User: The target is an alcohol dehydrogenase catalytic domain-containing protein from Bacillales.

Target sequence: MKALKLYGVEDLRYEDNEKPVIESANDVIVKVRATGICGSDTSRYKKMGPYIQGMPFGHEFSGVVDAIGSDVTHVNLGDKVTGCPAIPCYQCEYCLKGEYARCEKLFVIGSYEPGSFAEYVKLPAQNVL

Starting nanobody, numbered sequentially: QVQLQESGGGLVQAGGSLRLSCAASGTLRDLEPVGWYRQAPGKERELVAGIFIRDITNYADSVKSRFTISRDNAKNTVYLQMNSLKPEDTAVYYCAAVRIRDPYYDYWGQGTQVTVSS

Co-folded model of the target and the binder:
């Protein structure tokens, strides 16, 4: 798949990257139709550089469901969806109580896992809307 | 708003050690990632080390095995332990972070000078 990959400050390259695959029963792969750019993306491009060399970043997107894991029930292939980019661990005491905003291990897609500046993005089914 | 304050810079002889501290005005659990950057005269600013909430770390190749990033959530402080310092490590070191729940802004400290003499 094609992706925007950051290798240094202002060194953004349009290159081939491996397409994500279903690895967990709750994985969803979305074919990205639109992706947003926010201040943190601009800062990463202009000032901070890549957190992981050559990894696609970006965390605001909409698209079409391309693949689903075996436990996914609330979306179907071809559905038009968006994603909540903040991903809880789903295993800490706050997550088990349903208090995901207080997750002790919360992260954002595109930080240290591939983000939405690509043709496809993978995230947990619980983050797909 | 997040305020970041670096400390621990100074002059050190080659082969020596320094520990930099980055104190945050809020909880570190709101920051993903926290990174140490450096800028030498006439060079571009570069990421030296980053730490994520899940304690995943990343290092520039030039400092790998010599530098260690760590966090103390109780003190809201991120550390950079710098060992086996070289003259090439001479730079202004900056702490930077992004808020996970309001990722529109990046936050930077004012920097601390590290000078490594031969």
């Amino acid at each position: 798949m094609k992706a925007l990959k950051l290798y240094g400050v202002e060194d953004l390259r349009y290159e081939d990257n491996e397409k994500p695959v279903i690895e967990s029963a709750n994985d969803v792969i979305v074919k990205v139709r639109a992706t947003g750019i926010c201040g943190s993306d601009t800062s990463r491009y202009k000032k901070m550089g890549p957190y992981i060399q050559g990894m696609p970043f970006g965390h605001e997107f909409s698209g079409v469901v391309d693949a689903i894991g075996s436990d996914v029930t609330h979306v179907n292939l071809g559905d038009k969806v968006t994603g909540c980019p903040a991903i809880p661990c789903y295993q800490c005491e706050y997550c088990l109580k349903g208090e995901y905003a207080r997750c002790e291990k919360l992260f954002v897609i595109g930080s240290y896992e591939p983000g939405s500046f690509a043709e496809y993005v993978k995230l947990p089914a619980q983050n797909v809307l | 708003q997040v305020q970041l304050q670096e400390s621990g810079g100074g002059l050190v002889q080659a082969g020596g050690s320094l520990r930099l501290s980055c104190a945050a005005s809020g909880t570190l659990r709101d920051l993903e990632p926290v990174g140490w950057y450096r800028q030498a005269p006439g060079k571009e600013r570069e990421l030296v080390a980053g730490i994520f909430i899940r304690d995943i770390t990343n290092y520039a190749d030039s400092v790998k095995s010599r530098f260690t990033i760590s966090r103390d959530n109780a003190k809201n402080t991120v550390y950079l332990q710098m060992n086996s310092l070289k003259p090439e490590d001479t730079a202004v070191y900056y702490c930077a972070a992004v808020r996970i729940r309001d990722p529109y802004y990046d936050y930077w400290g004012q920097g601390t000078q590290v000078t490594v003499s031969s």

Reply: All structures and outcomes here are computed predictions, with no experiment to back them.

User: What does I56R do to the binder in the first round?

Reply: Ile56, in CDR2, rests against target Tyr112. The mutant scores below the starting design, which remains the current lead. No reliable pose emerges; a long, charged side chain may be a poor substitute for that hydrophobic contact.

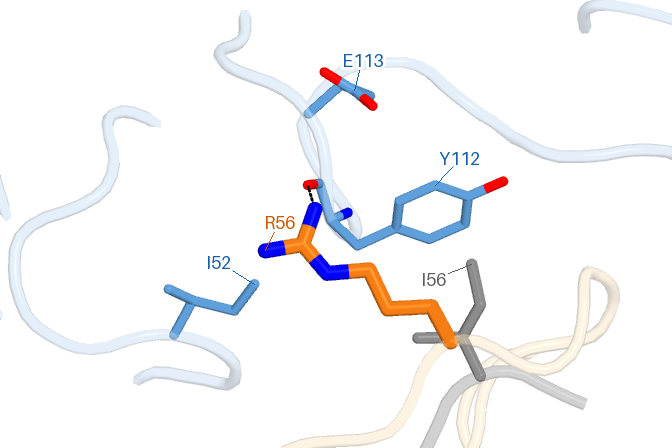
I56R near target Ile52, Tyr112 and Glu113, with the old side chain gray, the new one orange and target residues blue. These views use one predicted model apiece and draw its polar contacts as dashes; the text follows the consensus of the predictions, so the two can differ.

User: What about I56M, at the same contact with target Tyr112?

Reply: It ranks lower, and its placement is uncertain. Methionine is hydrophobic but more flexible than isoleucine, which may be a cost in this design.

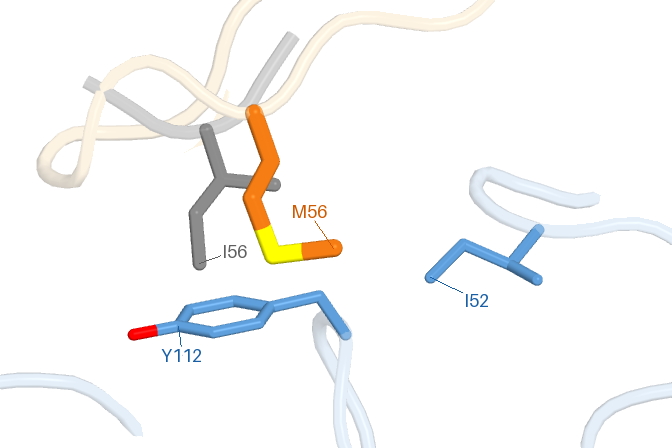
I56M beside target Ile52 and Tyr112.

User: And I56F, offering target Tyr112 an aromatic neighbor?

Reply: That is predicted to impair binding, with no dependable pose. The starting design seems to prefer isoleucine's compact, branched shape, so Ile56 stays.

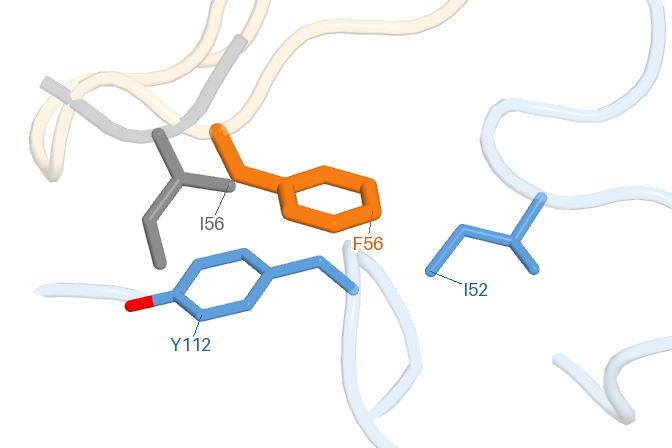
I56F beside target Ile52 and Tyr112.

User: How does N58W fare, further along CDR2?

Reply: Asn58 hydrogen-bonds to the backbone of target Tyr51 and touches target Ile52. Tryptophan scores far below the current lead. The complex is unresolved, but a bulky ring probably cannot reproduce the small amide's backbone bond.

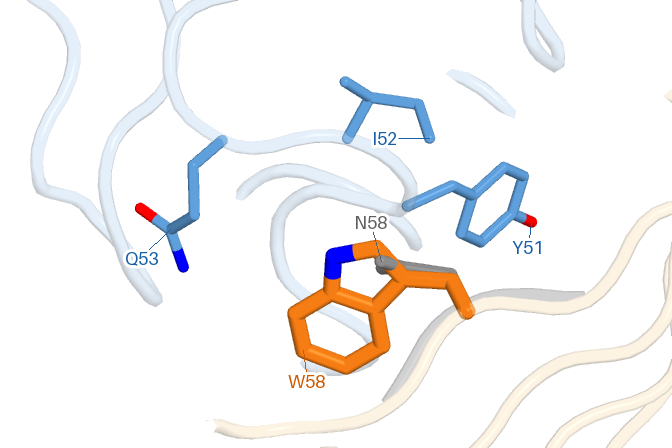
N58W overlaid on the earlier pose, with target Tyr51, Ile52 and Gln53.

User: What happens with D106L in CDR3?

Reply: Asp106 forms a salt bridge with target Lys47 and sits hydrogen-bonded against target Ser43. The mutant ranks far lower. It has no convincing pose, plausibly because leucine can make neither polar interaction with this helix.

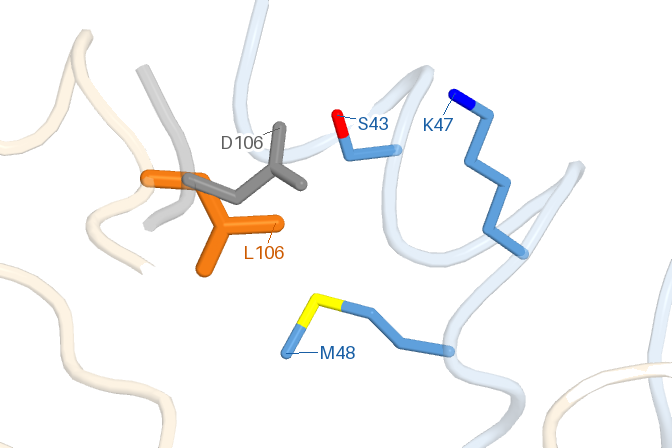
D106L with target Ser43, Lys47 and Met48.

User: Suppose N58G and P103L come together?

Reply: Asn58 bonds to the backbone of target Tyr51, while binder Pro103 shares a backbone hydrogen bond with target Ser40. The pair is predicted to impair binding severely and cannot be placed reliably. Losing the amide or loosening either loop could be responsible.

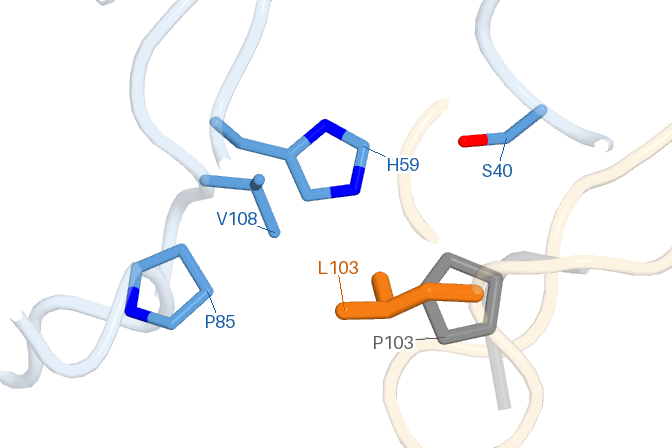
P103L with target Ser40, His59, Pro85 and Val108.

User: How about E32I with I100V?

Reply: Glu32, in CDR1, touches target Phe107, and Ile100, in CDR3, lies against target Leu106, Phe107 and Val108. This variant scores far below the current lead, without a trustworthy pose. Shortening Ile100 may weaken hydrophobic packing, though neither mutation is tested alone.

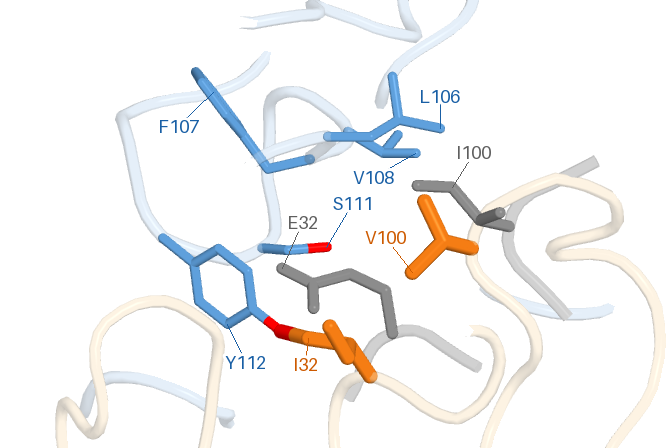
E32I and I100V near target Leu106, Phe107 and Val108.

User: And E32I with P33W?

Reply: Glu32 again starts against target Phe107, while Pro33 touches target Tyr51. This pair ranks higher and becomes the current lead. Ile32 contacts target Phe107 and Val108, and Trp33 meets target Tyr51. Binder Phe52, Ala96 and Tyr104 also gain contacts with target Ile52, Met48 and Gly39, respectively. Tryptophan's broad ring may suit the tyrosine, but the credit belongs to the pair.

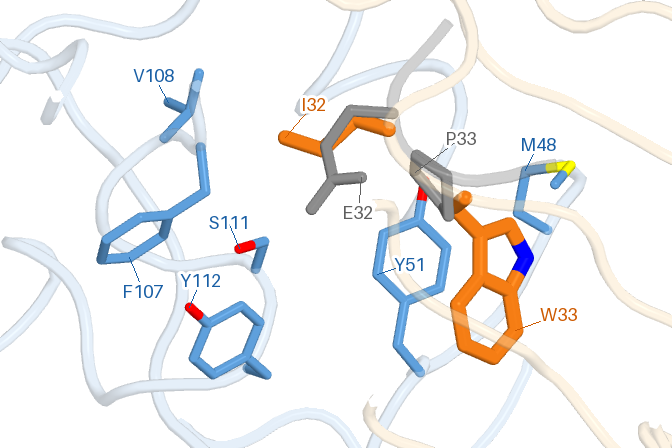
E32I and P33W near target Met48, Tyr51, Phe107 and Val108.

User: What does R29Y do on that background?

Reply: Arg29, in CDR1, only grazes target Glu104. The mutation is predicted to impair binding and is dropped. Tyr29 settles against that glutamate, but binder Leu47 loses target Tyr51 and binder Arg54 loses target Cys89, which may outweigh the gain.

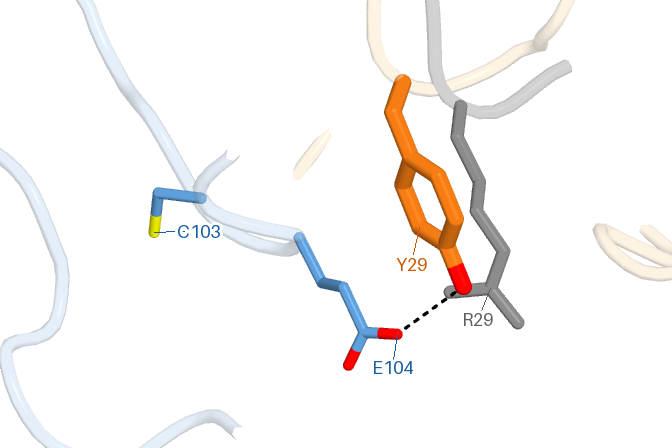
R29Y beside target Cys103 and Glu104.

User: What about W33Y plus R54F?

Reply: Trp33 touches target Tyr51. Arg54 hydrogen-bonds to target Tyr112 and the backbones of target Ile87, Pro88 and Lys105, with additional packing around it. The variant ranks far lower and has no clear pose. Phenylalanine cannot supply those hydrogen bonds, a likely cost, although the smaller ring at position 33 may contribute.

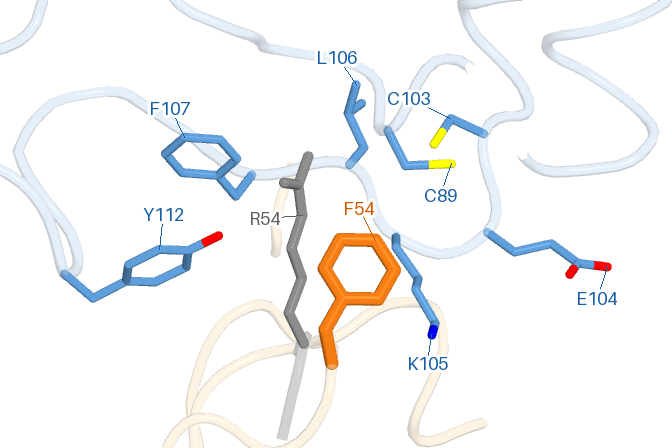
R54F overlaid on the earlier pose, near target Cys89, Lys105, Phe107 and Tyr112.

User: What if R29Y is paired with the reversion I32E?

Reply: Arg29 hardly reaches target Glu104, and Ile32 lies against target Phe107 and Val108. Together the mutations score above the current lead, and both carry forward. Tyr29 contacts target Arg102 and Glu104, while Glu32 forms a salt bridge with target Arg44 and touches target Val108 and Ser111. Binder Arg101 loses its bond to the backbone of target Ala101, and binder Asp106 its packing against target Ser43. Since R29Y alone ranks lower, restoring glutamate makes the difference here, probably through the charge pairing.

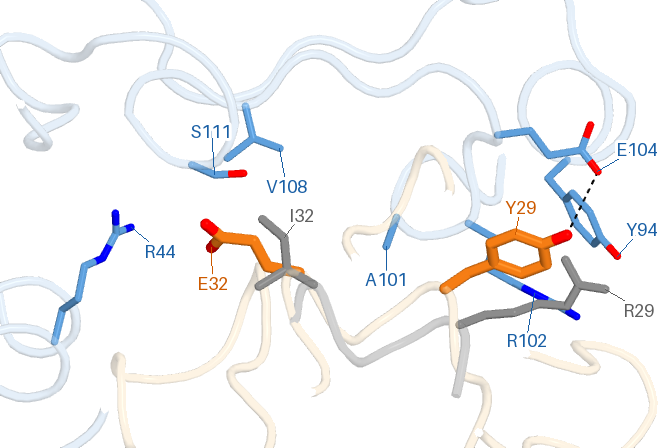
I32E and R29Y near target Arg44, Arg102, Glu104, Val108 and Ser111.

User: How does F52Q turn out?

Reply: Binder Phe52, in CDR2, contacts target Tyr51, Ile52, Ser111 and Tyr112. Glutamine is predicted to improve binding and joins the current lead. Of those partners it keeps only Tyr112, but binder Glu32 now reaches target Tyr51, and binder Ile56 reaches target Ile52. Binder Asn58 shifts its backbone bond from target Tyr51 to Pro50, and binder Arg54 loses its hydrogen bond to target Tyr112. A slimmer side chain may let its neighbors fit better.

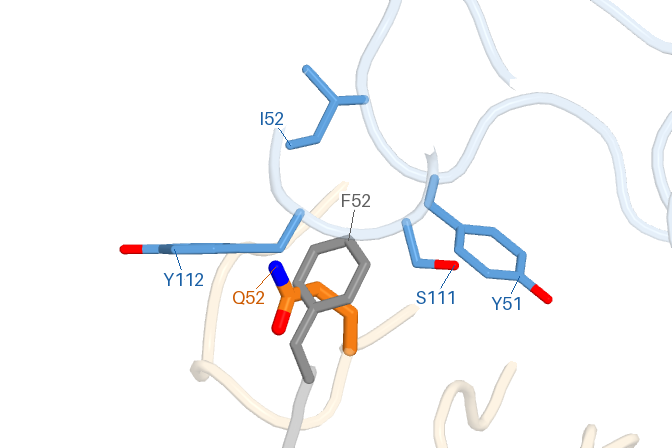
F52Q among target Tyr51, Ile52, Ser111 and Tyr112.

User: What comes of E32L with R101K?

Reply: Glu32 pairs with target Arg44, hydrogen-bonds to target Ser111 and touches target Tyr51 and Val108; Arg101 has no stable partner. The result falls far below the current lead. No reliable pose is available, but losing glutamate's polar interactions seems a likelier cause than the conservative lysine swap.

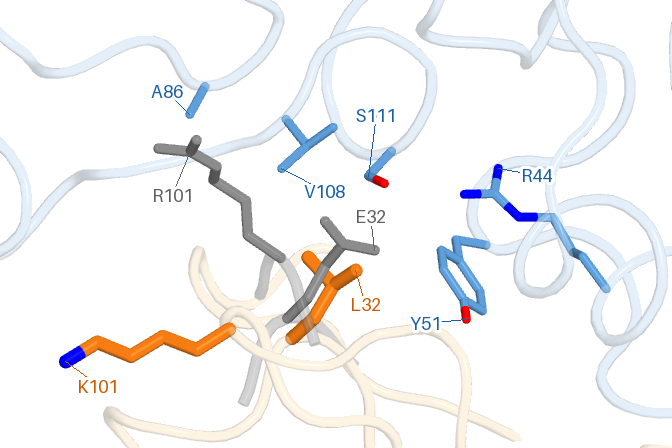
E32L and R101K with target Arg44, Tyr51, Val108 and Ser111.

User: And R99S in CDR3?

Reply: Arg99 makes no lasting contact with the target. The mutant ranks about level, so the current lead stands. Ser99 also finds no partner, which may explain the tolerance, although binder Ile100 picks up target Phe107 and Val108.

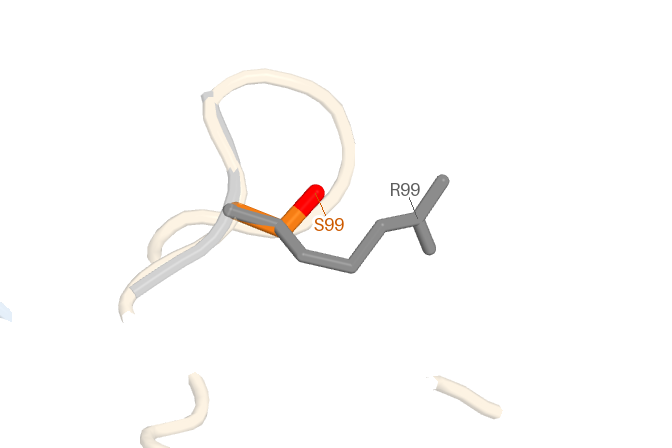
R99S, with no target residue close enough to draw.

User: What about combining I56M with R99S?

Reply: Ile56 now touches target Ile52 and Tyr112, while Arg99 remains unengaged. Predicted binding is essentially unchanged, and neither mutation is kept. Met56 retains both contacts, binder Gln52 adds target Ser111, and binder Ile100 again adds target Phe107 and Val108. Given the second round, tolerance of methionine apparently depends on the surrounding design.

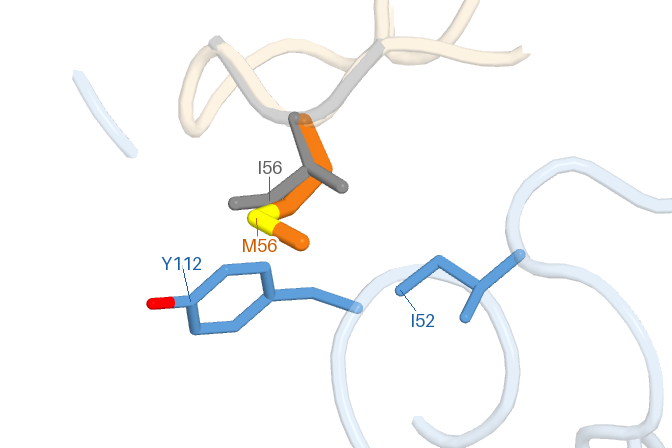
I56M next to target Ile52 and Tyr112.

User: How do R54H and Y105L do together?

Reply: Arg54 bonds to the backbone of target Lys105 and lies against that residue and target Phe107 and Tyr112. Binder Tyr105 has no consistent contact. The pair ranks lower and is dropped. His54 keeps arginine's contacts, Leu105 stays unengaged, and binder Ile100 gains target Phe107, so the contacts do not explain the decline.

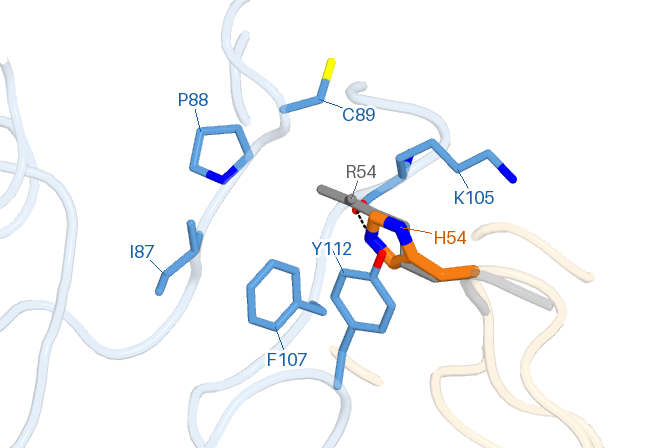
R54H near target Lys105, Phe107 and Tyr112.

User: Which design is best overall?

Reply: The one from the F52Q round, carrying R29Y, P33W and F52Q. It ranks far higher than the start, with a confidently predicted interface.

Final sequence: QVQLQESGGGLVQAGGSLRLSCAASGTLYDLEWVGWYRQAPGKERELVAGIQIRDITNYADSVKSRFTISRDNAKNTVYLQMNSLKPEDTAVYYCAAVRIRDPYYDYWGQGTQVTVSS

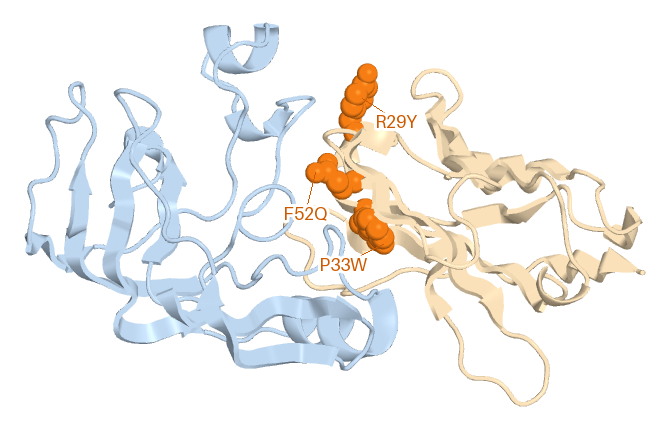
The final complex, with the target pale blue, the binder pale orange and the R29Y, P33W and F52Q side chains as orange spheres.

User: What does this target want from a binder?

Reply: The predictions favor polar anchors around hydrophobic packing. Acidic Glu32 and Asp106 on the binder pair with target Arg44 and Lys47, while binder Arg54 and Asn58 hydrogen-bond to the target's loop backbones.

For packing, they favor binder Trp33 against target Tyr51, although it is never tested alone, Ile56 against target Ile52 and Tyr112, and Ile100 against target Leu106. Binder Tyr37, Ala96, Val98 and Trp108 surround target Met48. Glutamine is preferred to phenylalanine at binder position 52, whereas Tyr29 shows no benefit by itself.

They disfavor leucine at binder position 106, tryptophan at 58, and arginine or phenylalanine at 56. Pairs that replace Arg54 also rank lower, as does the pair removing Glu32 once its salt bridge has formed. Above all, the predictions argue against trading an engaged polar side chain for a hydrophobic one.